# Minibinder variants against a Streptosporangiales helix-turn-helix protein

Target sequence, possibly one domain of the protein: MKSITLDDLGSLPPFIDLMTAAGILGIGRTKAYDLARKGRFPCHVVIIGASYKVSLKELLKLMSPPEGA

Starting minibinder, 85 residues: MSDESLAERIEAYLAFAALILENGGKRAKKLLRIIKVALRVAKRRLRRLKREPKSKRVRRFIRIFKNAIRRLKRARRDLKRFIAS

Modelled complex:
């Protein structure tokens, strides 16, 4: 049986679109845009052109405990 | 993990908790588990800081982690209630 998590990290972009990040966090589309616009999204959001992008590394840290325990 | 990095991580957890509590979310149980660990880690860090010689930096982080612990306890309680609802 193949482990997915470690092998998949090399194929993921370093930044993902806001909607993908919101889906991972389980928050709705309209709320995600509202929070990003207000600077209250739980991860750093950068704006590149017309797109909101979220660091995948920061998002994954948010889903992990602080000491890795 | 540095005091600065831990404080930043806790702020992110608390922001995420606020989002779940205000909007609903599928990750409440996972975040509750993370917050329980973060609370334990923050209490341990505060205890160590209180034993250090009192510099301006140490006093600052004592205040930061006291505030963080209070907020983590509230988030823990609120998430438990949200999950039970």
């Amino acid at each position: 049986m193949k482990s997915i998590t470690l092998d998949d990290l090399g194929s993921l972009p370093p930044f993902i679109d806001l909607m993908t990040a919101a889906g991972i966090l389980g928050i709705g589309r309209t709320k995600a845009y509202d929070l990003a616009r207000k600077g209250r999204f739980p991860c750093h959001v950068v704006i590149i052109g017309a797109s909101y992008k979220v660091s995948l590394k920061e998002l994954l840290k948010l889903m992990s405990p602080p000491e890795g325990a | 993990m540095s005091d600065e990095s831990l404080a930043e991580r806790i702020e992110a957890y608390l922001a995420f908790a606020a989002l779940i509590l205000e909007n609903g979310g599928k990750r409440a149980k996972k975040l509750l588990r993370i917050i329980k660990v973060a609370l334990r880690v923050a209490k341990r860090r505060l205890r160590r800081l209180k034993r250090e010689p009192k510099s301006k930096r140490v006093r600052r982080f004592i205040r930061i982690f006291k505030n963080a612990i209070r907020r983590l306890k509230r988030a823990r309680r609120d998430l438990k209630r949200f999950i039970a609802s």

## The site

On this helix-turn-helix protein, the site comprised a largely hydrophobic patch (L25, I27, L35, P42, L62, M63) and the tail beginning at S64, P65 and P66. Helix 1 of the binder laid F16 and L19 on the patch, while R9 and Y13 hydrogen-bonded to the tail's backbone. The following binder loop contributed R27, and helix 2 ran along target residues M63 to P66.

All structures and binding outcomes here were computed predictions, not measurements. Each mutant was built on and compared with the template, meaning the best design so far. Mutations always refer to the binder.

## The binder loop and its flanking helices

R27->D/R44->K: a far worse predicted binder. R27 had hydrogen-bonded to the backbone of target G23 and I24 and rested against target L25 and M63, whereas R44 had no regular partner. The mutant could not be placed reliably. A short, negative aspartate cannot donate arginine's hydrogen bonds, which made position 27 the likelier cause, though it was not isolated.

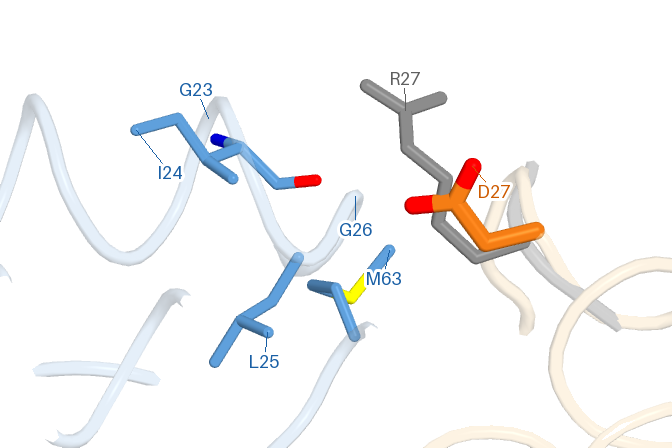
R27->D overlaid on the template's pose near target G23, I24, L25 and M63, with the old side chain gray, the new one orange and target residues blue. Dashes in these pictures mark polar contacts in a single prediction; the discussion ignores those that don't recur across predictions.

For A15->T/L19->Y, predicted target affinity was far higher than the template's. T15 reached target P42, where alanine had made no lasting contact. Y19 kept leucine's contacts with target I27 and L35 and exchanged P42 for K31. Binder F16 gained target I27 and lost M63, and binder N23 left target K31. The two larger side chains may have covered the patch better, but their shares could not be separated. This mutant became the template.

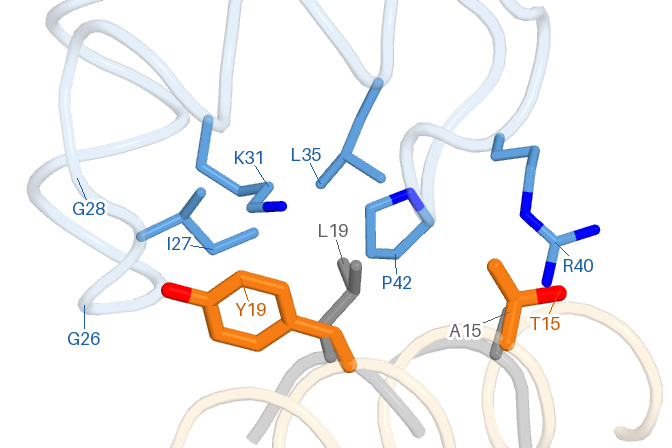
A15->T and L19->Y among target I27, K31, L35 and P42.

For the K26->P mutant, the interface was predicted to bind better. Lysine had found no steady partner, while proline sat against target G26. Glycine leaves its backbone accessible to a compact ring, and proline may also have stiffened the binder loop. The mutation was carried forward.

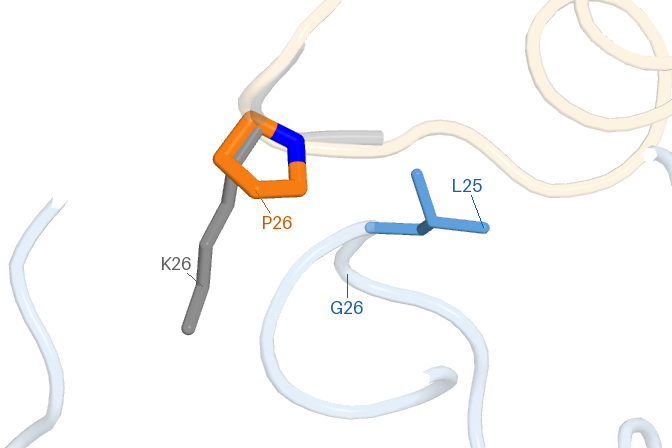
K26->P beside target L25 and G26, with the old binder overlaid on the new pose.

Under M1->Y/K30->V, the interface was expected to become far weaker. M1 had only grazed target P66 and E67, and K30 had lain against target M63. No dependable pose emerged. Valine is shorter than lysine and less suited to a helix, a possible cost, but the tyrosine could also have been responsible.

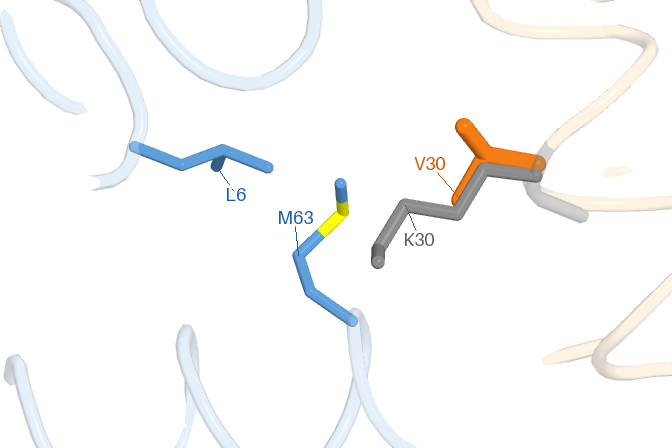
K30->V overlaid on the template's pose near target L6 and M63.

## The target's tail and the turn around G26

The binder was changed by I34->M/V41->Y, and a large impairment of predicted binding followed. M34 met the same target residues as isoleucine: M63, S64 and P65. Y41 kept target P66 and traded G68 for E67 and A69, while binder V37 also reached target P66. These contacts did not explain the drop.

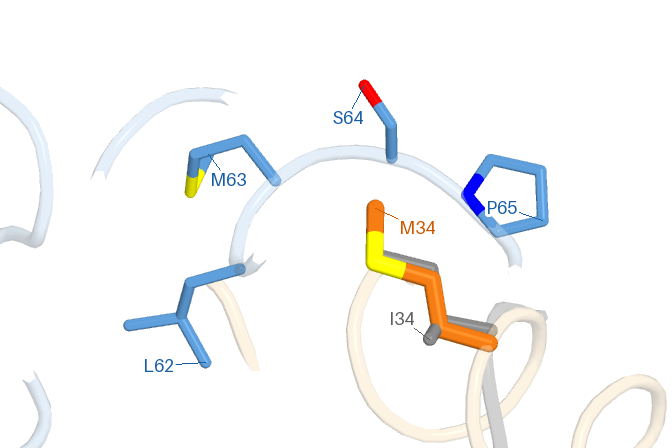
I34->M against target L62, M63, S64 and P65.

The P26->Q mutant was modelled as binding far less tightly than the template. Glutamine gave up the contact with target G26, and binder Y19 lost a hydrogen bond that it made in the template to the backbone of target G28. Both flexible residues, lysine and glutamine, thus trailed proline, suggesting that the ring helped position its neighbours as well as touching the target.

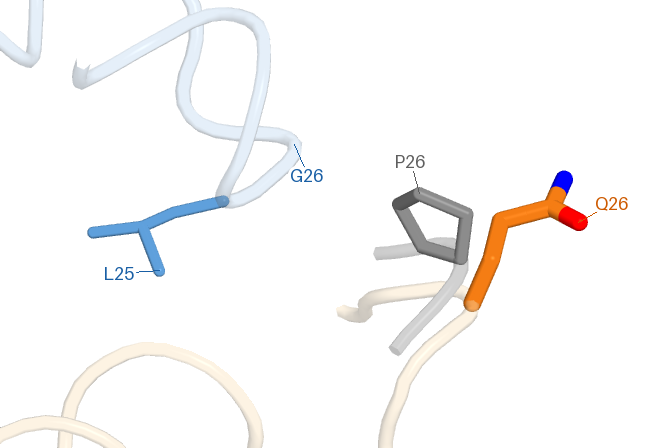
P26->Q beside target L25 and G26.

L6->F/R27->K: a far worse binder by prediction. F6 stayed on target P66, and binder V37 gained that contact too. K27 still lay along target L25 and M63 but lacked the hydrogen bond to the I24 backbone. Positive charge alone may not have replaced arginine's geometry, although the bulkier F6 could have contributed.

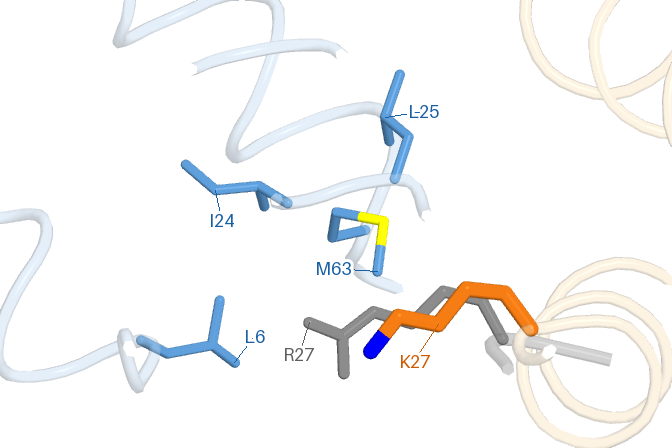
R27->K near target L6, I24, L25 and M63.

For M1->Y/R44->F, computed affinity was far lower than the template's. The old contacts were marginal, M1 brushing target P66 and E67 and R44 brushing target G68, so they offered little explanation for the mutant's lack of a reliable pose. Both mutants carrying Y1 had behaved this way, which cast suspicion on it without isolating it.

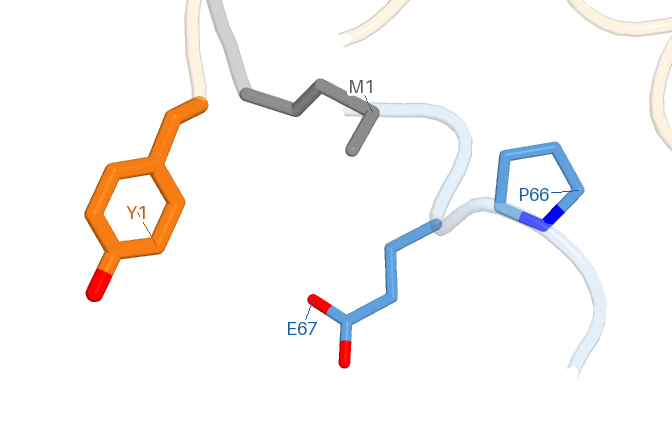
M1->Y overlaid on the template's pose near target P66 and E67.

## Binder helix 1, from target K31 to K61

For the Y19->I/V41->I mutant, the interface was predicted to bind about as well as before. I19 held target I27 and L35 and picked up P42, losing K31 and the G28 hydrogen bond. Binder N23 regained target K31, and binder F16 left target I27. I41 matched valine's contacts with target P66 and G68. Tyrosine therefore seemed replaceable in this pairing, perhaps because the new contacts offset the lost ones. The template kept Y19 and V41.

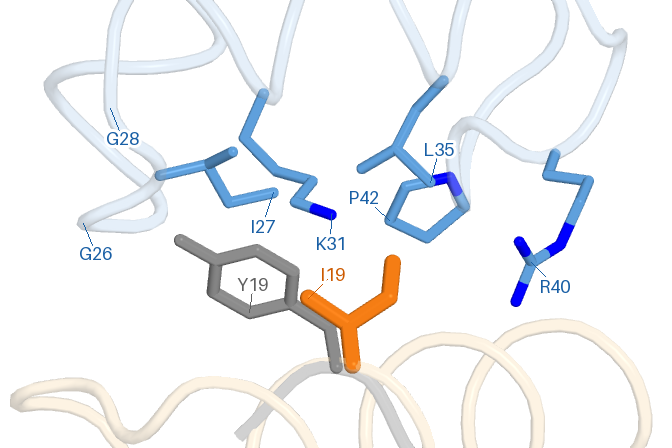
Y19->I among target I27, G28, K31, L35 and P42.

Under S5->E/R48->M, the modelled interface became stronger. Serine had no stable contact, whereas E5 formed a salt bridge with target K61. R48 had skimmed target A69, and M48 had no regular partner. The new charge pair was the more plausible source of the gain, though neither mutation was tried alone. Both entered the template.

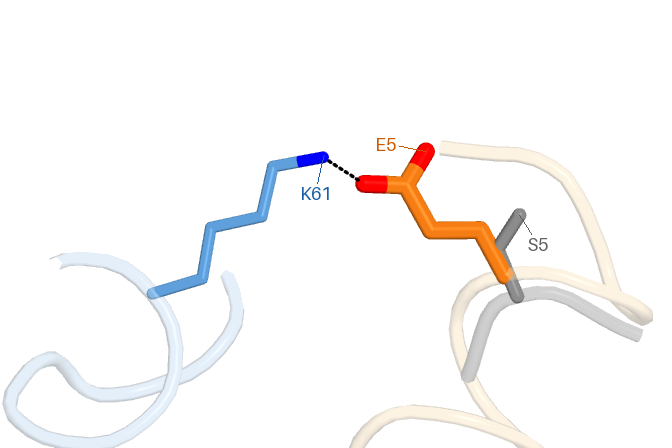
S5->E beside target K61.

The binder was changed by R9->Y/Y19->L, and predicted binding was severely impaired. R9 had leaned on target K61 and hydrogen-bonded to the backbone of K61, S64 and P65, a network that tyrosine's single hydroxyl would be unlikely to reproduce. Leucine also could not make Y19's bond to target G28. The mutant had no trustworthy pose. Since the starting design had docked with L19, the loss of R9 was the stronger suspect.

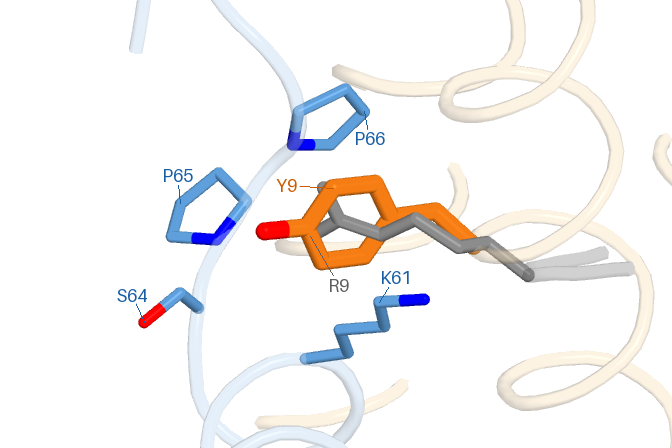
R9->Y near target K61, S64, P65 and P66.

The E22->Y mutant was predicted to bind far less tightly than the template. Neither side chain made steady contact with the target, so the contacts gave no reason. Glutamate may have supported the binder's helix or offered longer-range attraction to the target's basic residues.

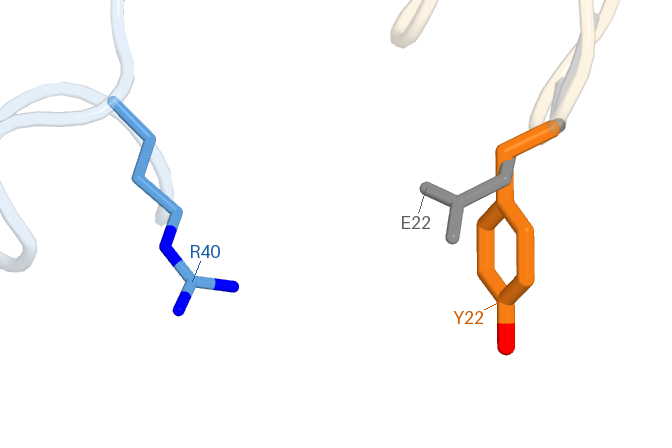
E22->Y with target R40.

## The hydrophobic patch and its rim

E22->Y/R27->W: a far worse binder in the prediction. W27 preserved the hydrogen bond to target I24 and the contacts with L25 and M63. Elsewhere, binder F16 lost target I27, Y19 lost its bond to target G28, and K30 lost target M63, while R9 gained target P66. Because E22->Y alone had already caused a large drop, tryptophan's own effect remained unclear.

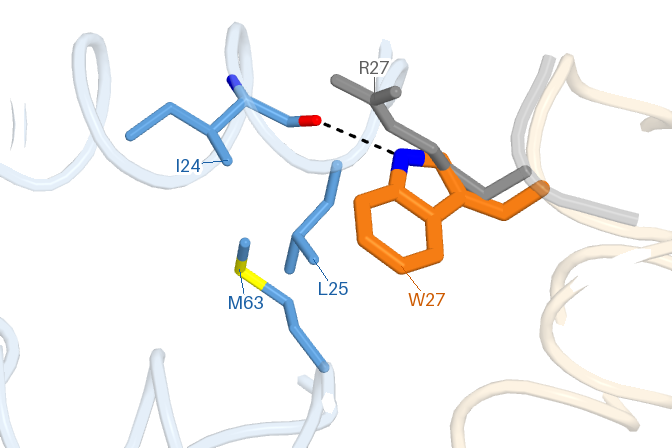
R27->W against target I24, L25 and M63.

For A12->W/R27->L, expected affinity was lower than the template's. Alanine had scarcely reached target P42 and L62, whereas W12 lay against target P42, C43 and E58. L27 retained only target L25, losing M63 and the I24 hydrogen bond. Losses at the loop may have outweighed any benefit from the added tryptophan surface.

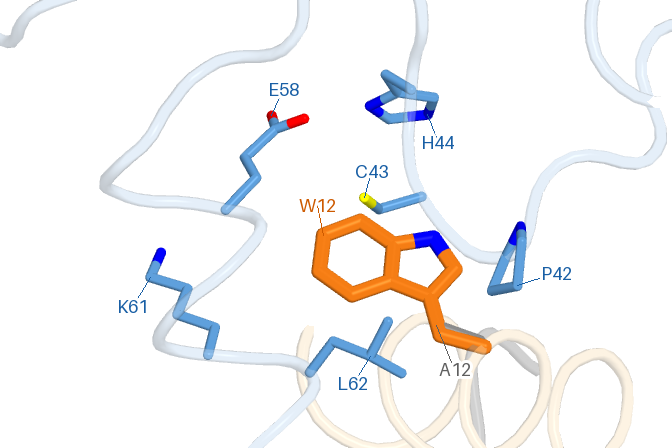
A12->W near target P42, C43, E58 and L62.

For the Y19->R/I34->V mutant, the interface was computed to bind far worse. Y19 had covered target I27, K31 and L35 and bonded to G28, while I34 had spanned target M63 to P65. The mutant's placement was too uncertain to assign new contacts. Arginine would bring positive charge to a hydrophobic surface bordered by target K31 and R40, and valine would offer less reach, so either could have hurt.

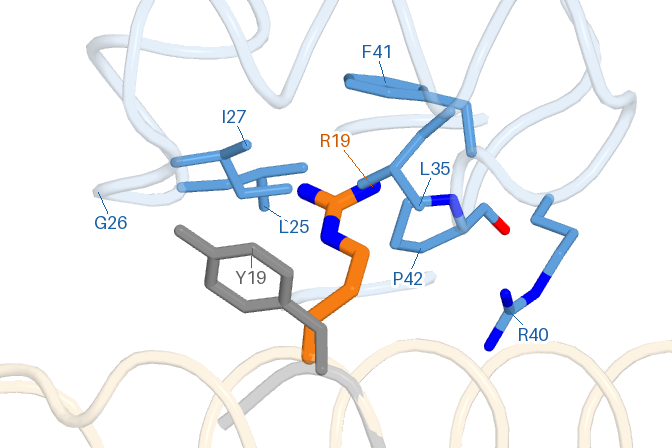
Y19->R overlaid on the template's pose near target I27, L35, R40 and P42.

Under F16->L/R27->Q, the predicted interface became far weaker. F16 had bridged target L25, I27, P42 and L62, of which leucine kept only P42. Q27 retained the bond to target I24 and the contact with M63 but lost L25, and binder R9 gained target P66. Thinner coverage of the hydrophobic patch, to which both mutations contributed, was the likely cause.

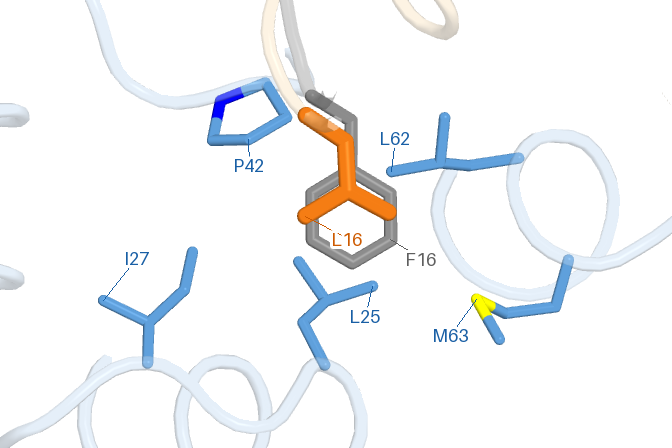
F16->L among target L25, I27, P42, L62 and M63.

## The whole interface

The best design carried S5->E/A15->T/L19->Y/K26->P/R48->M. It was predicted to bind far better than the start, and its interface was modelled with confidence.

Final sequence: MSDEELAERIEAYLTFAAYILENGGPRAKKLLRIIKVALRVAKRRLRMLKREPKSKRVRRFIRIFKNAIRRLKRARRDLKRFIAS

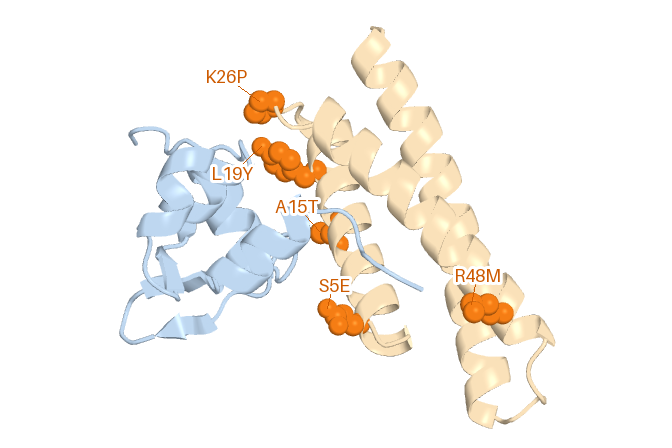
The final complex, with the target pale blue, the binder pale orange and side chains that differ from the start as orange spheres.

The predictions favored a binder that covered the target's hydrophobic patch and hydrogen-bonded to the backbone around it. On the patch, that meant aromatic F16, with T15 on target P42 and tyrosine at 19, although I19 did about as well when paired with I41. In the binder loop, they favored proline at 26 against target G26 and arginine at 27, which combined nonpolar contact with a backbone hydrogen bond. Toward the target's tail, they favored the donors R9 and Y13 and an acidic E5 facing target K61, introduced together with M48. Binder L6, I34, V37, A38 and V41 supplied aliphatic surface around target P65 and P66.

The clearest changes to avoid were P26->Q and E22->Y, each sharply disfavored alone, the latter despite having no steady target contact. Paired mutants also argued, less directly, against replacing R9 or R27, shrinking F16, K30 or I34, putting arginine at 19, or adding aromatic bulk at binder positions 1, 6, 41 and 44.